# Sequential redesign of an antibody Fv against a helix-turn-helix regulator

## The target and its site

The target was a helix-turn-helix transcriptional regulator from an unclassified *Mesorhizobium*, possibly one domain of a longer protein. Proteins of this class typically bind DNA.

Target sequence: MSAQSVAQQLGLSVRYVHDLLQETGMSFSERVLELRLQSAHRMLSHKHSDMRVSDIALTSGFSDVSYFNRCFRRRFGYTPTSAR

The binder was an antibody Fv, a VH paired with a VL, with each chain numbered sequentially from its first residue.

Starting design: VH: QVQLVQSGAEVKKPGSSVKVSCKASGGSLLYHKVSWVRQAPGQGLEWMGWIMMINGPTNYAQKFQGRVIITADESSNTAYMELNSLKSEDTAVYYCAKMESVYDSPESPDFVFVLDIWGQGTMVTVSS VL: DIVLTQTPLSLPVSLGDQASISCRSSQSLVNSDGITGLHWYLQKPGQSPKLLIYKASSRFSGVPDRFSGSGSGTDFTLKISRVEAEDLGVYFCSQGLPDPPMTFGAGTKLELK

This is the structural model for those sequences.
Amino acid sequence: MSAQSVAQQLGLSVRYVHDLLQETGMSFSERVLELRLQSAHRMLSHKHSDMRVSDIALTSGFSDVSYFNRCFRRRFGYTPTSAR
Amino acid sequence: QVQLVQSGAEVKKPGSSVKVSCKASGGSLLYHKVSWVRQAPGQGLEWMGWIMMINGPTNYAQKFQGRVIITADESSNTAYMELNSLKSEDTAVYYCAKMESVYDSPESPDFVFVLDIWGQGTMVTVSS
Amino acid sequence: DIVLTQTPLSLPVSLGDQASISCRSSQSLVNSDGITGLHWYLQKPGQSPKLLIYKASSRFSGVPDRFSGSGSGTDFTLKISRVEAEDLGVYFCSQGLPDPPMTFGAGTKLELK
């Protein structure tokens, strides 16, 4: 899985994804889920957002909303709905 | 390159409080937790607590519960640690550190925390 | 709280020696998906700690390949194949499992004979 493909999935610039990966000093595969979850949290926190949680999950690169909800809660300690 | 810059050294009297700042530059801390870790002279490292920068949830080590307050200012990309009711044994260097979540793969939802970037440390001396 | 016990506490070496540092945990550091939450930091004199090895054996970016980590469960080892002057300082193991508190070993001082 390349930085270019992840950037496309997440709606991020390739340069932004490269910058984040270089700053962490860790492998790309260890960081992909974090990038997806941060992207989702950003969308959930956006003022006046009317996107459904399921749509945010798909836009953030998750194919399974139940898996997204589990990952999000495990990472942030609250549900996607509560992050609004 | 994210960097954490802490406020300067402080000399305090017993019973007073200290508030140490930790400002990030070169990247956002918004979706990260920031830990505070202290090191008494010649001693090891002691975790004090963390804050999730967004929305401000905190967790404090039991030893410091009731004396430590960790806060965040999202707009300035800055975390703060306040330690109250200072005692001579609180003399230490206080570090902030960025908590990074590390996974094995995109399909493995469990993670561990590392402290990948540390501030330069703030010496706090408590003397009568 | 998870207790990490480092041995030795002081490790005198000559430059070019191999060095080995042990960290033993009071509980398993392997999470439910098999991820290991044991990390190594180096604190050089007058500096803040820096991440060296994470997840028991993964080198952080920029860390020379003379550093290697190994172990699983409760017993972990950091090895330096050929000690250089820049490697001197205090090595801490740490556990970063998701449940607080985060804990550290007491440190191992790597110093010249």

Nothing was measured in the laboratory: the structures were computed, and each effect was called from a structure prediction model's scoring of the interface.

The site was largely helical and strongly charged. Target residues E23, E30 and E34 supplied acidic groups, while R31, R42, R74 and R75 supplied basic ones. Between them lay less polar surface, notably M26, V32, L33, Y67 and F76. In the starting model, CDR-H3 crossed the centre of this site, CDR-H1 and CDR-H2 reached H41 and F76, and the VL covered the stretch from T24 to E30. Mutations were tested in successive rounds, each on the running best.

## VH Y31N with VL D33S

This round combined Y31N in CDR-H1 of the VH with D33S in CDR-L1 of the VL. With both in place, predicted binding to the target was weaker than for the running best, which stayed unchanged. Y31 had packed against target residues Q38, H41 and R42, and its backbone had hydrogen-bonded to R75; D33 had made no steady contact. The model did not place either new residue reliably. The loss of a large aromatic surface at position 31 may have contributed, but the two mutations were not separated.

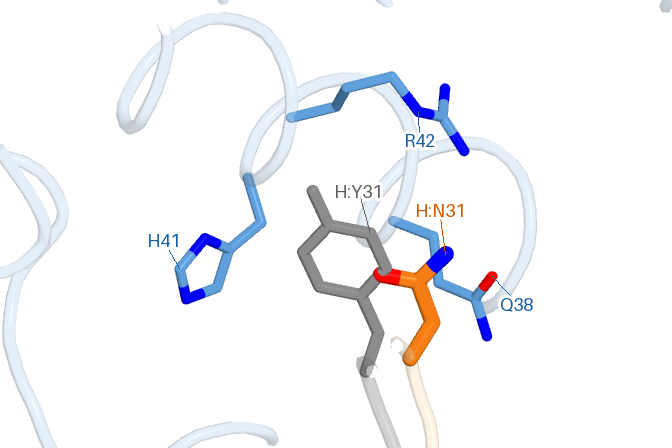
Close-up of VH Y31N laid onto the earlier design's pose, with the old side chain in gray, the new one in orange and target residues Q38, H41 and R42 in blue. Only one of the repeated predictions is pictured each time, with dashes for its possible hydrogen bonds; the text counts only contacts that most of the models share.

## VH S108K

S108K altered the part of CDR-H3 lying near target residues L33 and Y67. Carrying it, the binder was predicted to attach to the target far more firmly, and K108 entered the running best. S108 had made only marginal contact; in the new model the backbone of K108 hydrogen-bonded to Y67. On the VL, F60 lost its packing on M26 and S61 its backbone hydrogen bond with G25. Since the new bond did not involve the lysine side chain, the contacts explained the large gain only in part.

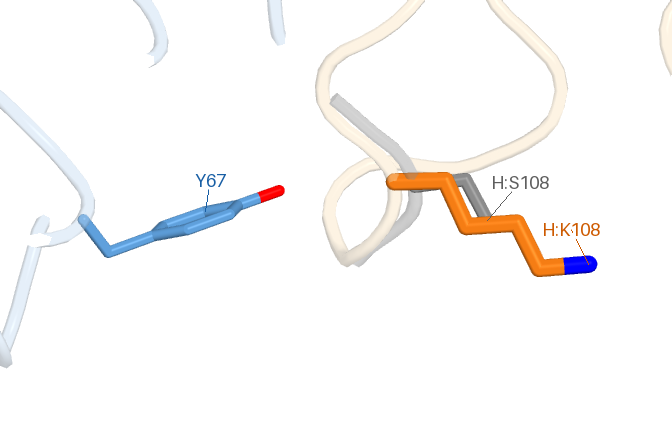
Close-up of VH S108K, with target residue Y67 drawn.

## VL F60A

F60A shortened a CDR-L2 side chain at the edge of the interface. It was predicted to render the binder less potent than the running best at binding the target, and F60 was retained. The phenylalanine had packed on T24, whereas the alanine made no steady contact. The simplest inference was that alanine was too small to cover this part of the target.

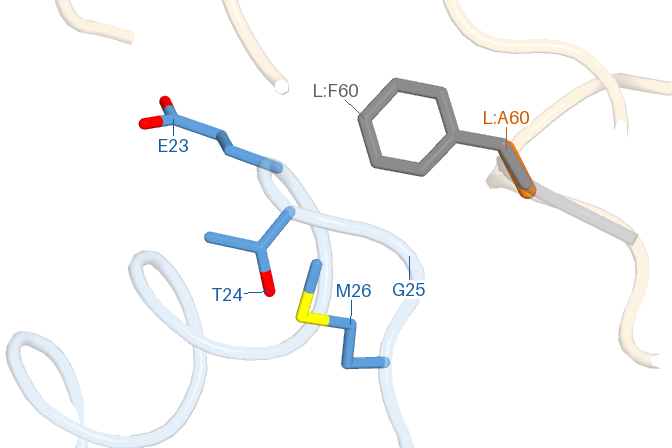
Close-up of VL F60A, with target residues E23, T24, G25 and M26 drawn.

## VL S61N with VL D99E

This round paired S61N in CDR-L2 with D99E in CDR-L3, both on the VL. With the pair applied, binding to the target was presumably enhanced, and both mutations were carried forward. S61 had only packed on G25. The side chain of N61 hydrogen-bonded to the backbone of Q22, the residue packed on E23 and T24, and its backbone paired with that of T24. Position 99 made no steady contact before or after the change. Elsewhere, the backbone of VH D104 gained a hydrogen bond to S29. The longer, polar asparagine plausibly helped, although the pair was never split.

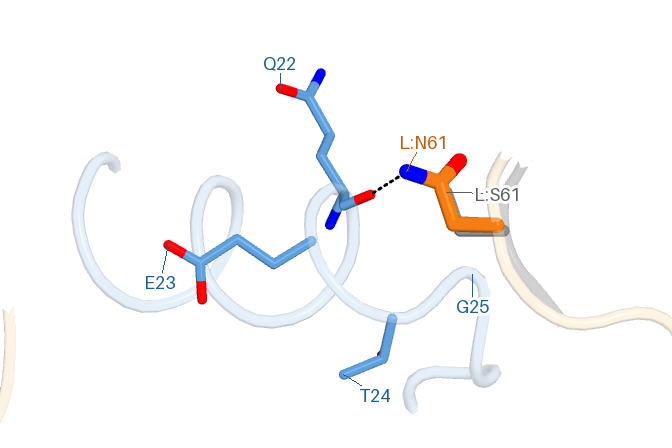
Close-up of VL S61N, with target residues Q22, E23, T24 and G25 drawn.

## VH K108D

K108D replaced the CDR-H3 lysine with an acidic residue. The mutation was likely, relative to the running best, to be strongly detrimental to binding the target, and K108 remained. The backbone hydrogen bond from K108 to Y67 could no longer be relied on, because D108 was not confidently placed. The reversal of charge may have mattered, but no charged partner for K108 had been seen, so the contacts left the size of the effect unexplained.

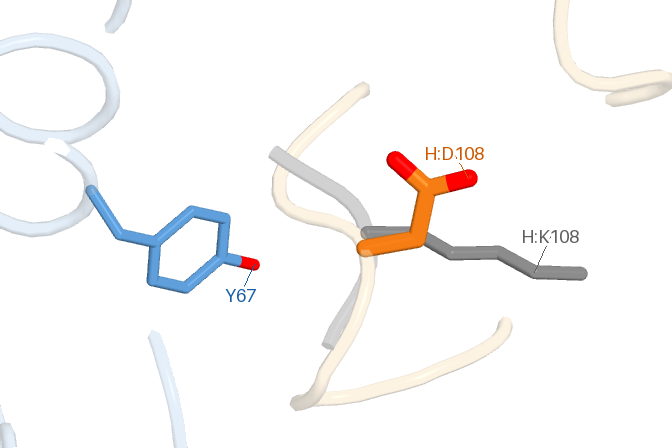
Close-up of VH K108D laid onto the earlier design's pose, with target residue Y67 drawn.

## VH S101L

S101L exchanged a small polar residue in CDR-H3 for a larger, greasy one. Next to the running best, the variant was predicted to bind the target worse, and S101 was kept. The serine had hydrogen-bonded to R75; the leucine could only pack on it. The model also lost the D104 hydrogen bond to S29, the packing of D110 on R74 and that of VL N61 on E23. A hydrophobic side chain was probably a poor substitute for a polar one beside an arginine.

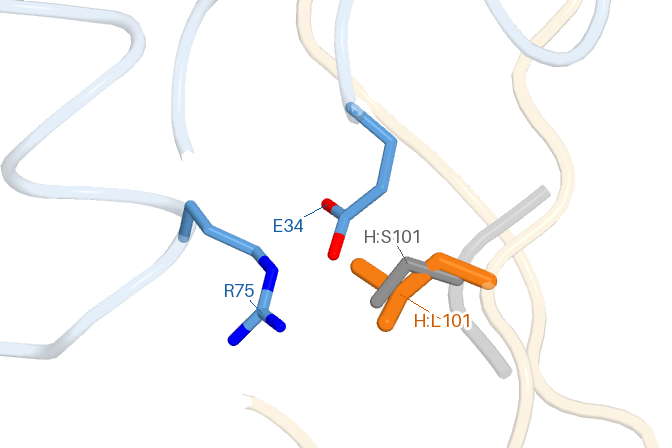
Close-up of VH S101L, with target residues E34 and R75 drawn.

## VH Y103E with VH D110N

Two CDR-H3 mutations were made together, Y103E and D110N. With them in place, binding to the target was predicted to be far weaker than for the running best, and neither was kept. Y103 had packed on L33 and E34 and shared a backbone hydrogen bond with E30, while D110 had packed on R74. Neither replacement was confidently positioned. E103 would have brought negative charge towards acidic target residues, a plausible source of harm, though the share due to D110N remained unknown.

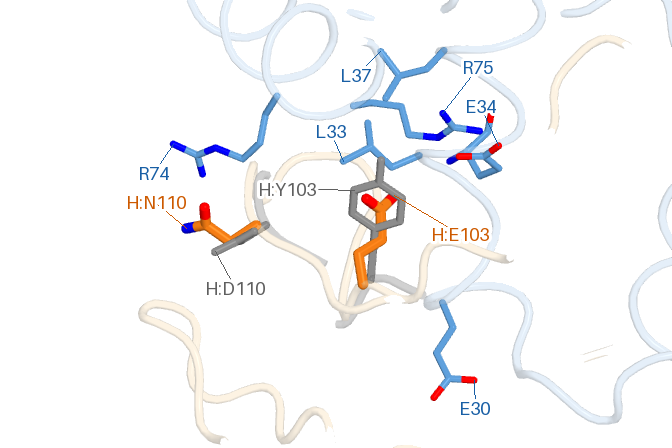
Close-up of VH Y103E and D110N laid onto the earlier design's pose, with target residues E30, L33, E34, L37, R74 and R75 drawn.

## VH Y31T with VH P106Q

This round joined Y31T in CDR-H1 to P106Q in CDR-H3. Carrying both, the binder was expected to attach to the target far less firmly, so the running best stood. Y31 still covered Q38, H41 and R42. P106 had packed on M1 and V32, with its backbone hydrogen-bonded to Y67. The model gave no trustworthy position for T31 or Q106. Threonine, like asparagine earlier, lacked the aromatic ring of tyrosine, but here too a partner mutation prevented a firm assignment.

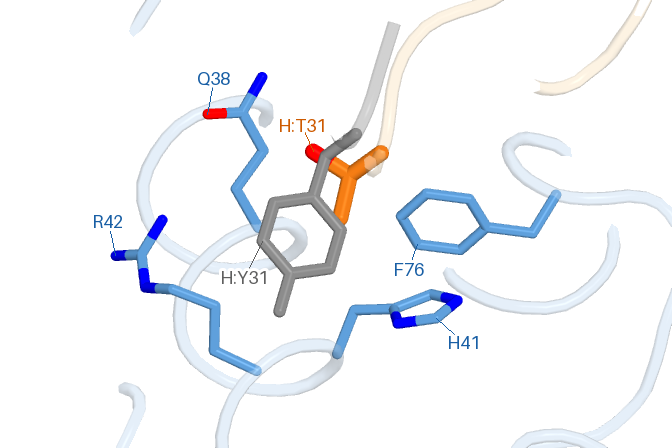
Close-up of VH Y31T, with target residues Q38, H41, R42 and F76 drawn.

## VH F111N with VL Y54F

F111N in CDR-H3 was combined with Y54F, a framework position of the VL bordering CDR-L2. The pair was predicted to render the binder much less potent than the running best at binding the target, and was dropped. F111 had packed on R74 and R75, but N111 made no steady contact. Y54 had packed on M26 and E30 and hydrogen-bonded to E30; F54 packed on G25 and M26 instead. The hydrogen bond from S101 to R75 and the contacts of VL N61 with T24 also disappeared. Both sites lost something, and the loss could not be divided between them.

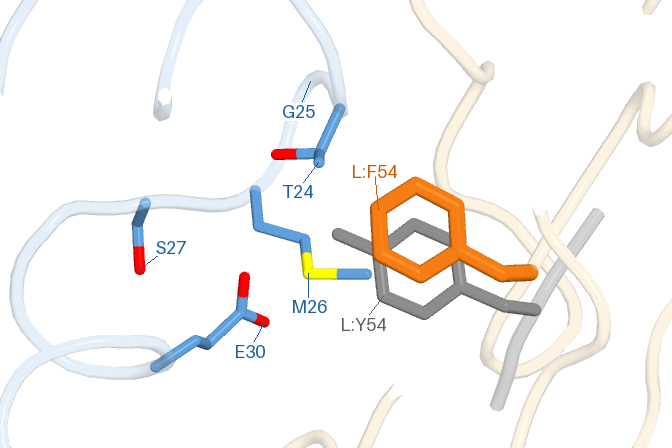
Close-up of VL Y54F, with target residues T24, G25, M26, S27 and E30 drawn.

## VL S58N

S58N changed a CDR-L2 residue that did not touch the target steadily. With it applied, binding to the target was presumably enhanced, and N58 joined the running best. The asparagine made no steady contact either, so the interface offered no explanation for the gain.

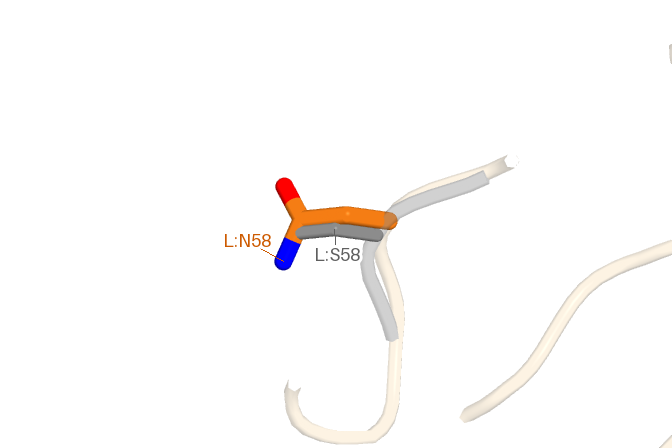
Close-up of VL S58N, where no target residue is close enough to be drawn.

## VH P106W

P106W placed a bulky aromatic residue in CDR-H3. It was likely, relative to the running best, to be severely detrimental to binding the target, and P106 was retained. W106 kept the packing on M1 and V32 and the backbone bond to Y67. New contacts even appeared elsewhere, including P109 on C71, while the D104 bond to S29 and the contacts of VL N61 with E23 were lost. The bulk of tryptophan may have disturbed its surroundings, but the contacts did not account for so large a drop.

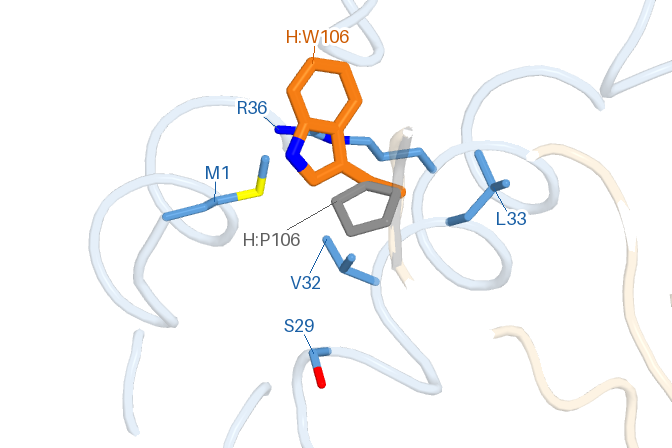
Close-up of VH P106W, with target residues M1, S29, V32, L33 and R36 drawn.

## VL Y54R

Y54R tested a basic side chain at the VL framework position facing E30. Next to the running best, the variant was predicted to bind the target far worse, and Y54 stayed. The tyrosine had packed on M26 and E30 and hydrogen-bonded to E30, whereas R54 was not placed with confidence. Opposite charge towards E30 evidently did not compensate, in the prediction, for the lost aromatic residue.

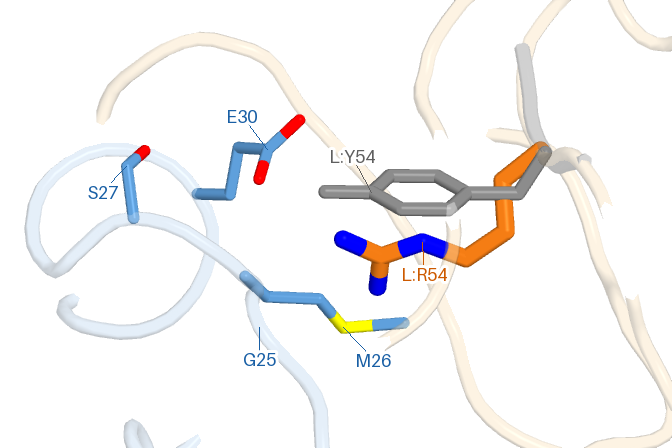
Close-up of VL Y54R laid onto the earlier design's pose, with target residues G25, M26, S27 and E30 drawn.

## VH Y103F

Y103F removed only the hydroxyl group from the CDR-H3 tyrosine. With it in place, binding to the target was predicted to be far weaker than for the running best, which was left unaltered. F103 still packed on L33 and E34, but the backbone hydrogen bond with E30 was gone. The hydroxyl itself had shown no contact with the target, so its importance could only be inferred.

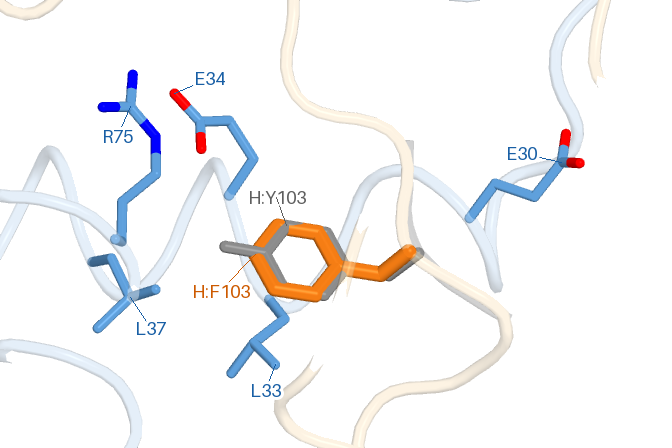
Close-up of VH Y103F, with target residues E30, L33, E34, L37 and R75 drawn.

## VH P106A with VL N61D

P106A in CDR-H3 was tested together with N61D in CDR-L2. Carrying both, the binder was expected to attach to the target much less firmly, and neither was adopted. P106 had contacted M1, V32 and Y67; the side chain of N61 had hydrogen-bonded to the backbone of Q22 and E23. Neither new residue was reliably positioned. An aspartate near E23 would add like charge, a possible but unisolated cause.

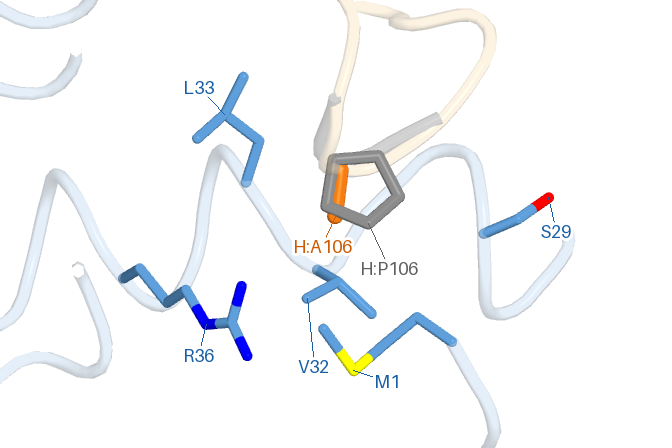
Close-up of VH P106A, with target residues M1, S29, V32, L33 and R36 drawn.

## VL Y54S

Y54S reduced the VL framework tyrosine to a small polar residue. It was predicted to render the binder far less potent than the running best at binding the target, and the tyrosine was kept. Its contacts with M26 and E30 had no dependable replacement, as S54 was not confidently placed. Serine retained a hydroxyl but not the aromatic ring, which suggested that polarity alone was insufficient here.

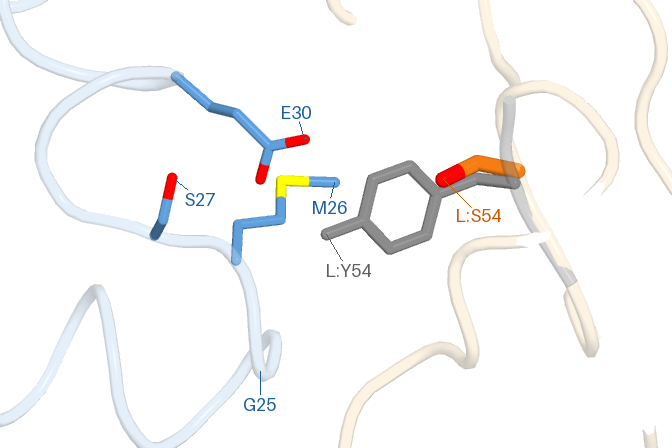
Close-up of VL Y54S laid onto the earlier design's pose, with target residues G25, M26, S27 and E30 drawn.

## The final design

The overall best was the running best after S58N, carrying VH S108K and VL S58N, S61N and D99E. It was predicted to bind far better than the starting design, with a confidently modelled interface.

Final design: VH: QVQLVQSGAEVKKPGSSVKVSCKASGGSLLYHKVSWVRQAPGQGLEWMGWIMMINGPTNYAQKFQGRVIITADESSNTAYMELNSLKSEDTAVYYCAKMESVYDSPEKPDFVFVLDIWGQGTMVTVSS VL: DIVLTQTPLSLPVSLGDQASISCRSSQSLVNSDGITGLHWYLQKPGQSPKLLIYKASNRFNGVPDRFSGSGSGTDFTLKISRVEAEDLGVYFCSQGLPEPPMTFGAGTKLELK

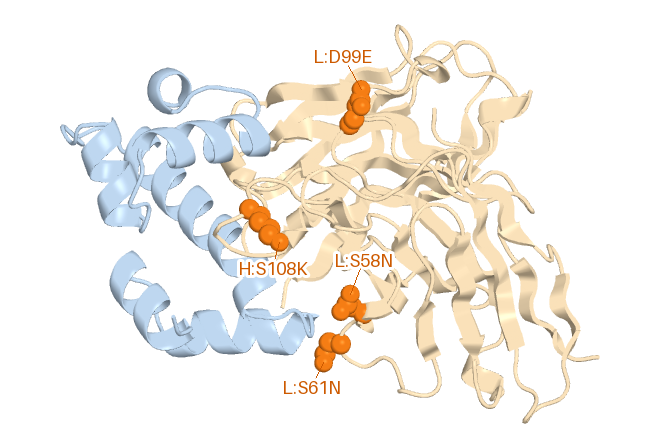
The whole final complex, with the target in pale blue, the binder in pale orange and the side chains that differ from the start as orange spheres.

## What this target wants from a binder

The predictions favored a CDR-H3 anchored along the central helices. Position 103 of the VH called for tyrosine: even phenylalanine was predicted to be much worse. At 106, proline was favored over tryptophan, and probably over glutamine and alanine, though those two were tested only in pairs. Lysine was preferred at 108 over both serine and aspartate, for reasons the contacts only partly showed. A small polar residue suited 101, beside R75, better than leucine.

On the VL, position 54 favored tyrosine, which met both M26 and E30; arginine and serine each fared far worse, and phenylalanine failed only in company. F60 deserved its bulk. Asparagine at 61 appeared to suit the exposed backbone around Q22 and E23, with the caveat that both tests there included a second mutation. Asparagine at 58 helped without a visible cause.

An aromatic residue at VH position 31, over H41 and R42, was probably worth keeping, as was F111 against R74 and R75, but neither was tested alone. The predictions advised against trimming these aromatic residues, and suggested caution in adding negative charge near E23, E30 and E34.